Scientist: What is the target, and where does the binder sit?

Colleague: It is a macro domain-containing protein from a jawed vertebrate, possibly just one domain of it. The binder, an antibody Fv, covers the end of a helix, the following loop, and neighboring strands and loops. All structures and binding changes here come from computation, not measurement.

Scientist: The target sequence is: DISSMNEKITYVKGDLFACPKTDSLAHCISEDCRMGAGIAVLFKKKFGGVQELLNQQKKSGEVAVLKRDGRYIYYLITKKRASHKPTYENLQKSLEAMKSHCLKNGVTDLSMPRQGNPGS

The starting antibody is: VH: EVQLVQSGAEVKKPGESLKISCKGSGYTFTDYHIGWVRQMPGKGLEWMGIIYPRRSVTRYSPSFQGQVTISADKSISTAYLQWSSLKASDTAMYYCARSFGRNTFAYALGYWGQGTLVTVSS VL: QSVLTQPPSVSGAPGQRVTISCTGSSSNIDADTAVHWYQQLPGTAPKLLIYGDDERPSGVPDRFSGSKSGTSASLAITGLQSEDEADYYCQSFDGSSLGGVFGGGTKLTVL

This is the structural model for those sequences.
């Protein structure tokens, strides 16, 4: 059961990048990996790797992964295009894919933005 | 310098209890996993289990679940492997090892103790 | 008895290239499951040689390399030296047992 894994997910209201630098990070993007708005712009600036993500060819409901600075950066693929809205089903599927990756690789501490974060 | 120093060799009889230790230094103990590995004489490595000391979370190989207890005392940066009743078949070298990465590759055992030889005989 | 199968032994002459295979199944080797490699010199504790399929810890010479394809992984050693004579183990997370697993080990003999 993936739900019984050891990972701790912290939902951050403020500056996500003020979390411990040892936490793996997650956020949502579209299949086209544009990262043109919201917190995705900051992930693009901080970690780069757009072509690396595109090469993974992930679809909605899946997860793309970068390894950076001794941790994983998870890109939950929740919609087909940047201009679309994510679906609840695709978010749930992509979270399950992320948790499976965490299990397989021993990821135990993870931070992600809280929906509706003021100031971020 | 990361170091894991294990307790000394043990000679025991079947039925006795035993708790061996693995003291970590040179790093923040609660930031990394500690794994335990058995190597029976002349045999290969066997993954026994792993502990994350910050939250005291353990995972055991099915072969060892219920056979040993893995624990840690983070106040003294020490992990433990414990048997309540030893068998002759527990005769082996036991290694502790710290994960290489903190949040990546926790199953990669990057720094190893020197081993604790446990001999169980009548 | 390991779910990760390695040849029991391999050999090579100094200066040559050898490879050691590690064959698993989709439950323990796939695109998302990292494979790690260990060297154990006689009478010593194991040492991490390769992590994350193909990355080397500091201090490991670049003549050691790892790769993964499908449900198999491989360790390659080039420029073989007498000090490479050791036992080599692969390791991954096994989804069926929900824990780590080592391969059965491969004894490398330098001729």
């Amino acid at each position: 059961d993936i739900s019984s894994m050891n990972e701790k997910i912290t939902y951050v209201k403020g500056d996500l990048f003020a979390c411990p630098k040892t936490d793996s990070l997650a956020h949502c993007i579209s299949e086209d990996c544009r990262m043109g708005a919201g917190i995705a712009v900051l992930f693009k600036k901080k970690f780069g790797g757009v072509q690396e993500l595109l090469n993974q060819q992930k679809k909605s409901g899946e997860v793309a992964v970068l390894k950076r600075d001794g941790r994983y950066i998870y890109y939950l693929i929740t919609k087909k295009r940047a201009s679309h809205k994510p679906t609840y089903e695709n978010l749930q599927k992509s979270l399950e894919a992320m948790k499976s990756h965490c299990l397989k690789n021993g990821v135990t501490d993870l931070s992600m933005p809280r929906q509706g974060n003021p100031g971020s | 310098e990361v170091q894991l120093v294990q307790s000394g060799a043990e000679v025991k009889k079947p039925g006795e209890s035993l708790k061996i230790s693995c003291k970590g230094s040179g790093y923040t103990f609660t930031d990394y996993h500690i794994g335990w590995v058995r190597q029976m004489p002349g045999k290969g490595l066997e993954w026994m289990g792993i502990i994350y000391p910050r939250r005291s979370v353990t995972r055991y190989s099915p072969s060892f679940q219920g056979q040993v207890t893995i624990s840690a005392d983070k106040s003294i940066s020490t992990a433990y492997l414990q048997w309540s009743s030893l068998k002759a078949s527990d005769t082996a070298m036991y290694y502790c090892a710290r994960s290489f990465g903190r949040n990546t590759f926790a199953y990669a055992l990057g720094y190893w103790g020197q081993g604790t030889l446990v001999t169980v005989s009548s | 008895q390991s779910v990760l199968t390695q040849p029991p032994s391999v050999s090579g002459a100094p200066g040559q290239r050898v490879t050691i295979s590690c064959t698993g199944s989709s439950s323990n080797i796939d695109a998302d499951t990292a494979v790690h490699w260990y060297q154990q010199l006689p009478g010593t504790a194991p040492k991490l040689l390769i992590y994350g399929d193909d990355e080397r810890p500091s201090g490991v010479p670049d003549r050691f390399s790892g790769s993964k394809s499908g449900t198999s992984a491989s360790l390659a050693i080039t420029g073989l030296q007498s000090e490479d004579e050791a036992d080599y183990y692969c390791q991954s997370f096994d989804g069926s047992s929900l824990g780590g697993v080592f391969g059965g080990g491969t004894k490398l003999t330098v001729l």

I use H: and L: for heavy and light chain residues, numbered sequentially along each chain, and leave target residues unprefixed. What does L:Phe93Pro do?

Colleague: Predicted affinity falls. In CDR-L3, the phenylalanine lies against Leu103 and Lys104 at the helix end. Proline keeps only Lys104. L:Leu98 picks up Leu103, but apparently cannot replace the broad aromatic ring.

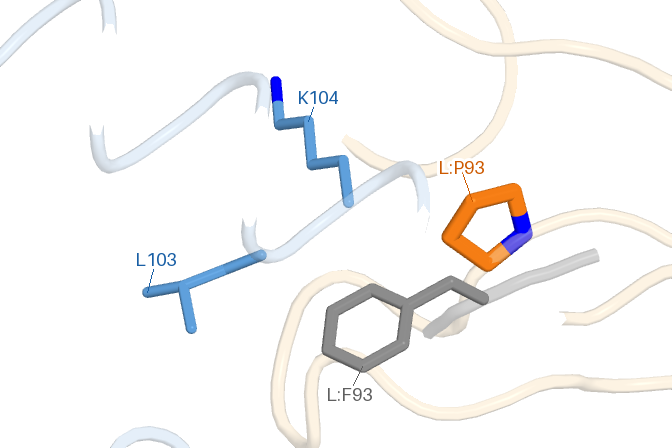
L:Phe93Pro beside Leu103 and Lys104, with the old side chain gray, the new one orange and target residues blue. Only one of the repeated predictions is pictured each time, with dashes for its possible hydrogen bonds; the text goes by what most predictions agree on, which may be fewer bonds.

Scientist: And L:Phe93His?

Colleague: It underperforms the starting design in silico. Histidine also loses Leu103, and elsewhere H:Asn103 stops packing against Thr22 and Asp109. A smaller, more polar ring probably suits the leucine less well.

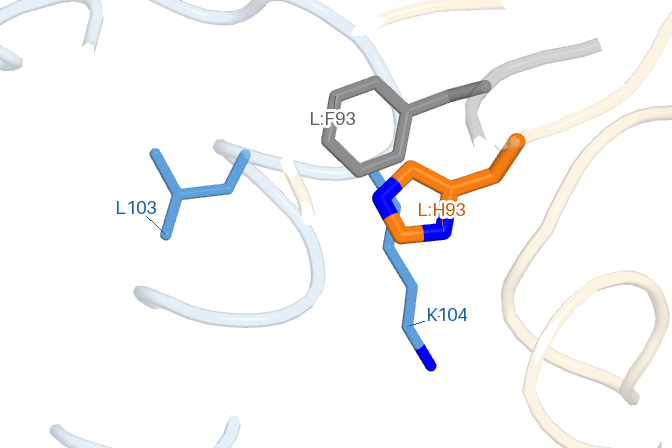
L:Phe93His beside Leu103 and Lys104.

Scientist: What about H:Thr104Asp, in CDR-H3?

Colleague: Predicted affinity is about level, so the start remains the working design. Threonine hydrogen-bonds to the Gly70 backbone and rests against Arg71 and Tyr72. Aspartate contacts those residues too and adds a salt bridge to Lys67, but neighboring binder residues lose contacts with Thr22. The gains and losses may cancel.

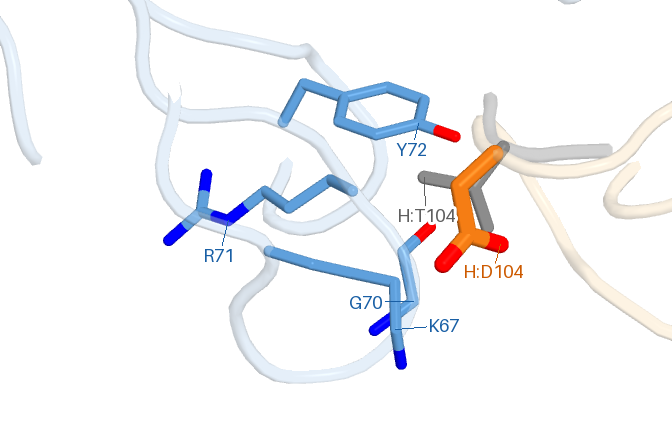
H:Thr104Asp among Lys67, Gly70, Arg71 and Tyr72.

Scientist: How does H:Tyr52Asn + L:Phe93Asp fare?

Colleague: The calculation strongly disfavors it. Beforehand, the CDR-H2 tyrosine touches Thr108 and hydrogen-bonds to Asp109, while L:Phe93 covers Leu103 and Lys104. This candidate cannot be placed reliably on the target, so its new contacts are unknown. Swapping both rings for small polar groups plausibly costs packing, but their effects cannot be separated.

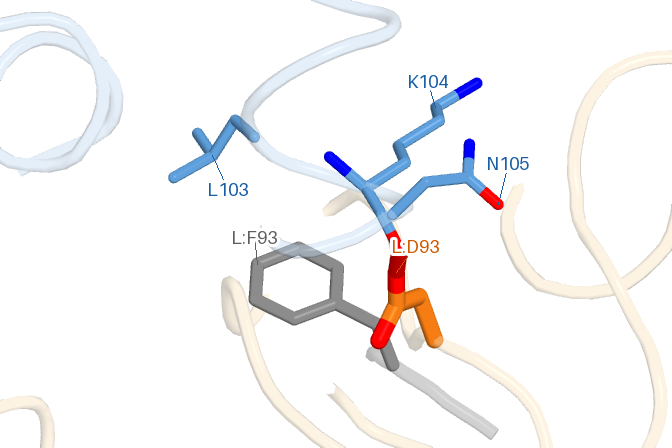
L:Phe93Asp with Leu103, Lys104 and Asn105.

Scientist: And H:His33Gln + H:Phe105Tyr?

Colleague: Predicted affinity rises, and this becomes the working design. In CDR-H1, glutamine keeps histidine's contact with Thr108 and adds a hydrogen bond to the Gly106 backbone. In CDR-H3, tyrosine still lies against Lys67 and now hydrogen-bonds to it, though the Tyr72 contact and a backbone bond to Asn105 go. Elsewhere, H:Arg59 and H:Tyr107 gain bonds to the target backbone, while H:Arg54 loses its salt bridge to Asp109. The new hydrogen bonds may explain the gain, which belongs to the pair.

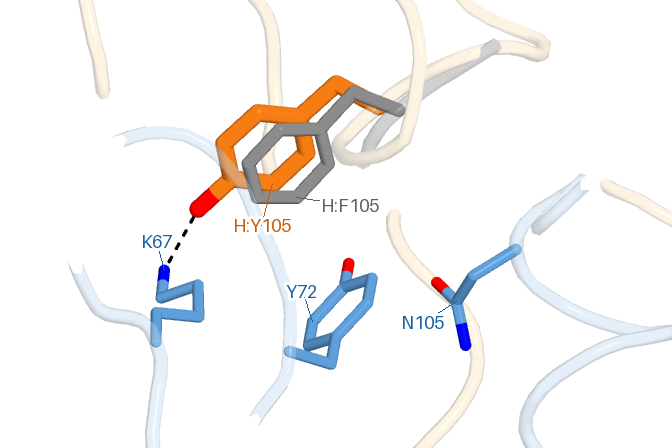
H:Phe105Tyr with Lys67, Tyr72 and Asn105.

Scientist: On that background, what does H:Asn103Arg do?

Colleague: Predicted affinity falls sharply. This CDR-H3 asparagine hydrogen-bonds to the backbones of Thr22, Thr108 and Asp109. Arginine gains a salt bridge to Asp109, but of those backbone partners it keeps only Thr108. H:Gln33 also loses Gly106 and Thr108. A compact amide seems to fit here in a way a long, charged side chain cannot.

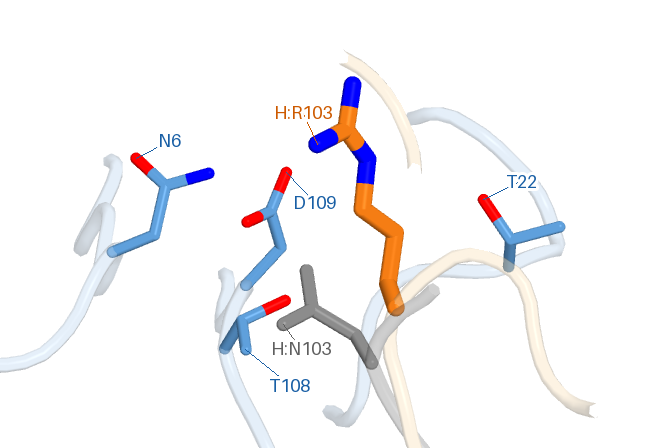
H:Asn103Arg near Asn6, Thr22, Thr108 and Asp109, with the old binder overlaid on the new pose.

Scientist: What about H:Thr104Ile?

Colleague: It outperforms the working design in silico and is carried forward. Threonine in this background only packs against Gly70, Arg71 and Tyr72. Isoluecine keeps those and reaches Lys67, although L:Glu55 loses its salt bridge to that lysine. The extra hydrocarbon probably suits the tyrosine ring and the nonpolar stems of lysine and arginine.

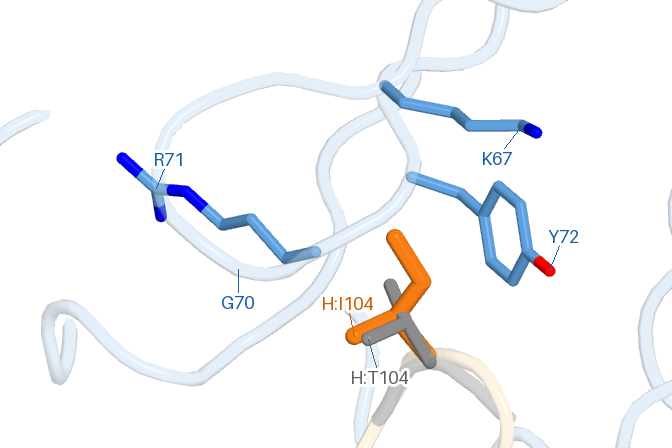
H:Thr104Ile among Lys67, Gly70, Arg71 and Tyr72.

Scientist: How does H:Asn103His + L:Phe93His compare?

Colleague: It is heavily disfavored by the calculation. H:His103 bonds to Thr108 and Asp109 but lacks asparagine's bonds to the Thr22 and Asp109 backbones, and L:His93 again lets go of Leu103. The light chain substitution alone costs less in the starting design, which hints that both contribute, though the backgrounds differ.

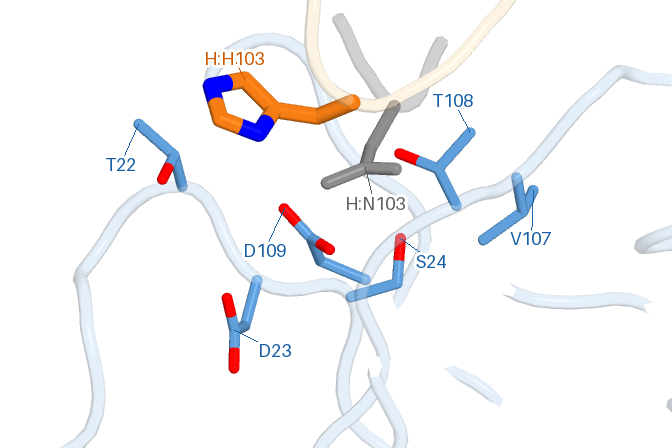
H:Asn103His with Thr22, Asp23, Ser24, Thr108 and Asp109.

Scientist: And H:Ile104Gly + L:Leu98Asp?

Colleague: This candidate underperforms by a wide margin in silico. Glycine gives up isoleucine's packing against Lys67, Gly70, Arg71 and Tyr72, leaving a backbone hydrogen bond to Tyr72. In CDR-L3, leucine and aspartate alike only graze Leu103. The lost packing is the likelier cause, but this pair alone cannot establish that.

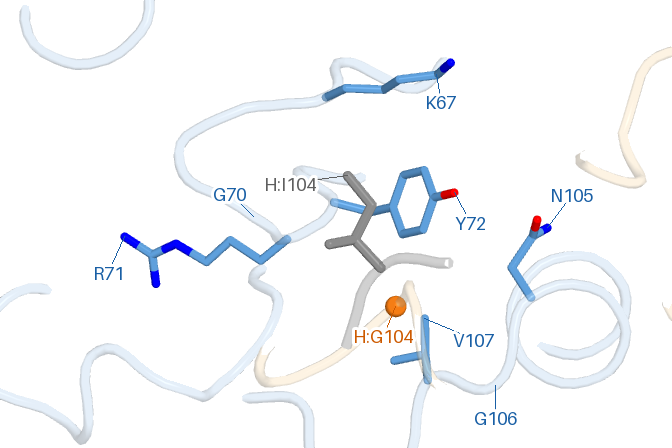
H:Ile104Gly with Lys67, Gly70, Arg71 and Tyr72.

Scientist: What does H:Ile104Glu do?

Colleague: Predicted affinity falls. Glutamate retains Gly70, Arg71 and Tyr72 but loses Lys67, which pairs with L:Glu55 again. It makes no salt bridge of its own, so it may pay for partly burying a charge without compensation.

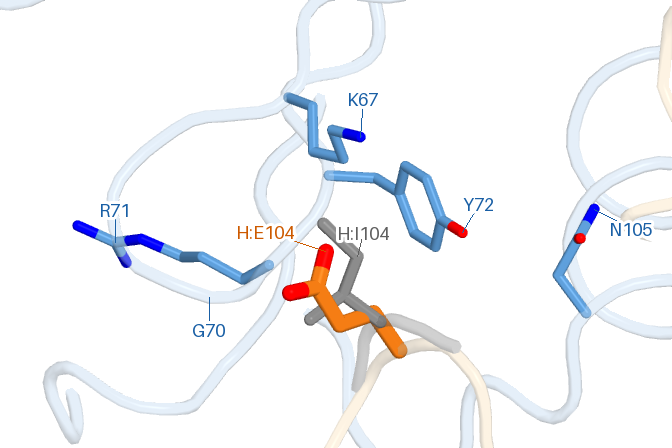
H:Ile104Glu with Lys67, Gly70, Arg71 and Tyr72.

Scientist: And L:Phe93Gly?

Colleague: The calculation disfavors it. Without the ring, Leu103 is out of reach and Lys104 is only brushed. H:Gln33 also loses Thr108, and H:Ala106 its backbone bond to Asn105. This again suggests that the helix end needs nonpolar cover.

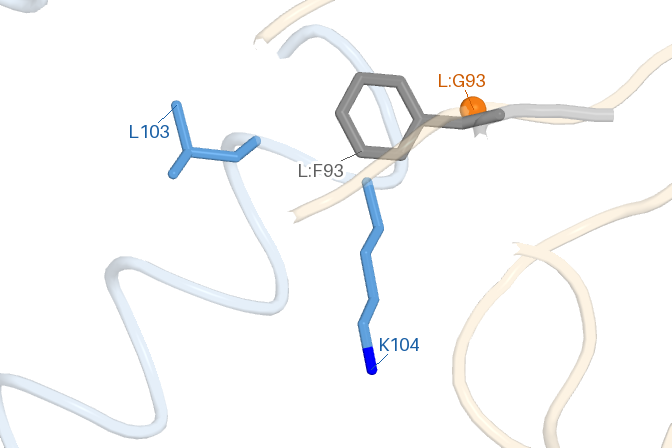
L:Phe93Gly beside Leu103 and Lys104.

Scientist: What about H:Arg102Tyr + L:Asp32His?

Colleague: It underperforms in silico. The CDR-H3 arginine has a hydrogen bond to Thr22 and a salt bridge to Asp109, whereas tyrosine merely leans on Thr22. In CDR-L1, histidine preserves aspartate's contact with His101 and its backbone bond to Asn105. That points toward arginine's lost polar contacts, though neither substitution is tested alone.

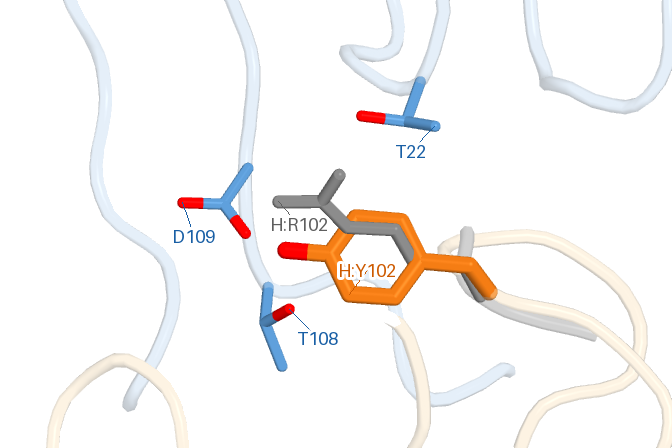
H:Arg102Tyr near Thr22, Thr108 and Asp109.

Scientist: How does L:Phe93Gly + L:Leu98Asn fare?

Colleague: Predicted affinity falls, as with the glycine alone. The ring's packing on Leu103 and Lys104 is largely gone, and asparagine, like leucine, hardly reaches Leu103. New contacts from L:Thr33 to Lys104 and L:Ala34 to Asn105 apparently do not make up the loss.

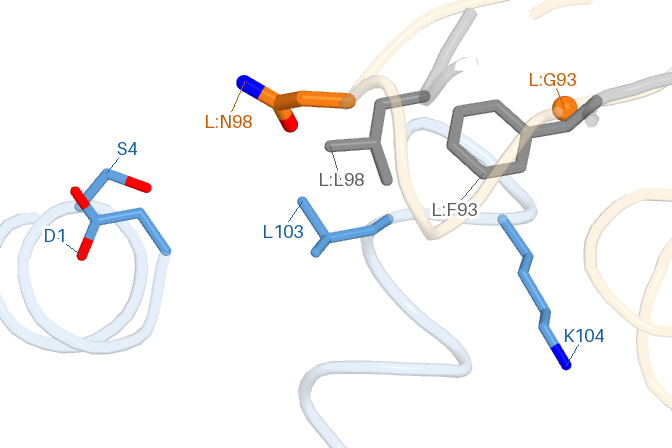
L:Phe93Gly + L:Leu98Asn with Asp1, Ser4, Leu103 and Lys104.

Scientist: And H:Ile104Gly by itself?

Colleague: It is strongly disfavored by the calculation. Isoleucine's packing again gives way to a backbone bond to Tyr72, while H:Tyr105 loses its hydrogen bond to Lys67 and H:Gln33 loses its contacts. So glycine is enough for a large predicted loss without L:Leu98Asp, perhaps because it also makes the loop more flexible.

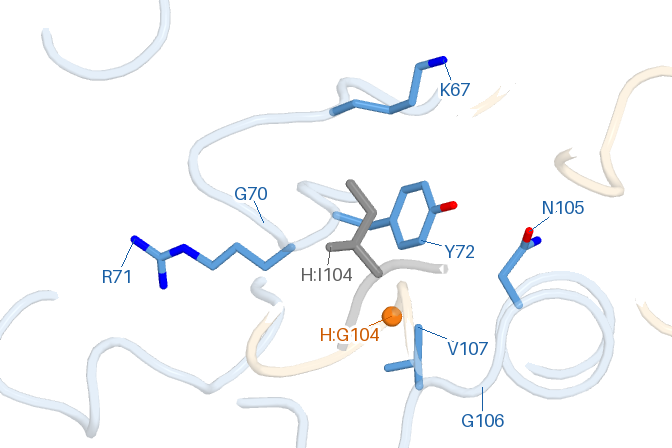
H:Ile104Gly alone, with Lys67, Gly70, Arg71 and Tyr72.

Scientist: What does H:Val57Asp + H:Phe100Pro do?

Colleague: Predicted affinity rises, and the pair joins the working design. Their own contacts do not explain why: H:57 in CDR-H2 only skims Asn6 before and after, and H:100 in CDR-H3 has no consistent target contact. Elsewhere, H:Asn103 regains packing on Thr22 and H:Tyr105 forms backbone bonds with Asn105 and Gly106, while H:Gln33, H:Tyr105 and H:Ala106 give up other contacts. Proline might shape the loop favorably, but neither substitution is isolated.

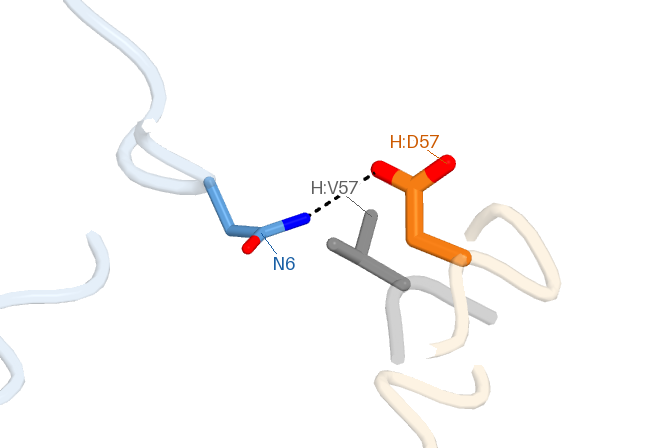
H:Val57Asp near Asn6.

Scientist: Which design comes out best overall?

Colleague: That one, carrying H:His33Gln + H:Val57Asp + H:Phe100Pro + H:Thr104Ile + H:Phe105Tyr. It far outperforms the start in silico, and its interface is modelled with confidence.

Its sequence is: VH: EVQLVQSGAEVKKPGESLKISCKGSGYTFTDYQIGWVRQMPGKGLEWMGIIYPRRSDTRYSPSFQGQVTISADKSISTAYLQWSSLKASDTAMYYCARSPGRNIYAYALGYWGQGTLVTVSS VL: QSVLTQPPSVSGAPGQRVTISCTGSSSNIDADTAVHWYQQLPGTAPKLLIYGDDERPSGVPDRFSGSKSGTSASLAITGLQSEDEADYYCQSFDGSSLGGVFGGGTKLTVL

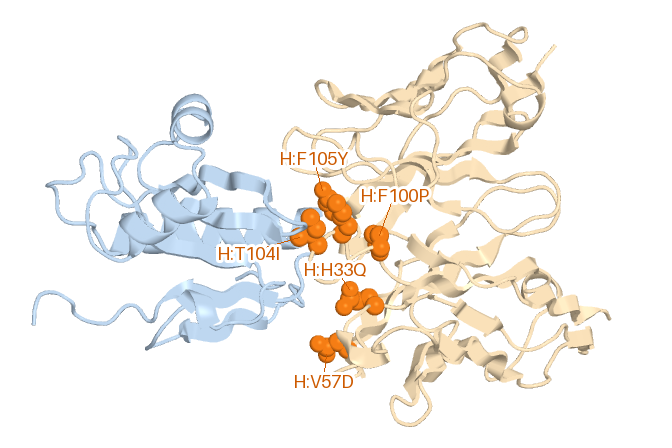
The final complex, with the target pale blue, the binder pale orange and side chains that differ from the start as orange spheres.

Scientist: So what does this target want from a binder?

Colleague: The predictions favor a CDR-H3 that hydrogen-bonds along the target backbone from Asn105 to Asp109, with nonpolar packing nearby. They prefer asparagine's compact amide at H:103, isoleucine at H:104 against Gly70, Arg71 and Tyr72, and phenylalanine at L:93 over Leu103 and Lys104.

Support for keeping H:Tyr52 and H:Arg102, and for adopting H:Gln33 with H:Tyr105 and H:Asp57 with H:Pro100, comes only from paired substitutions. Salt bridges from L:Asp30 to Lys104 and L:Glu55 to Lys67 appear in the final model, but those positions are never varied.

The predictions argue against smaller or more polar residues at L:93, bulkier ones at H:103, and glutamate or especially glycine at H:104. They also caution against buying a new salt bridge at the cost of existing hydrogen bonds and packing.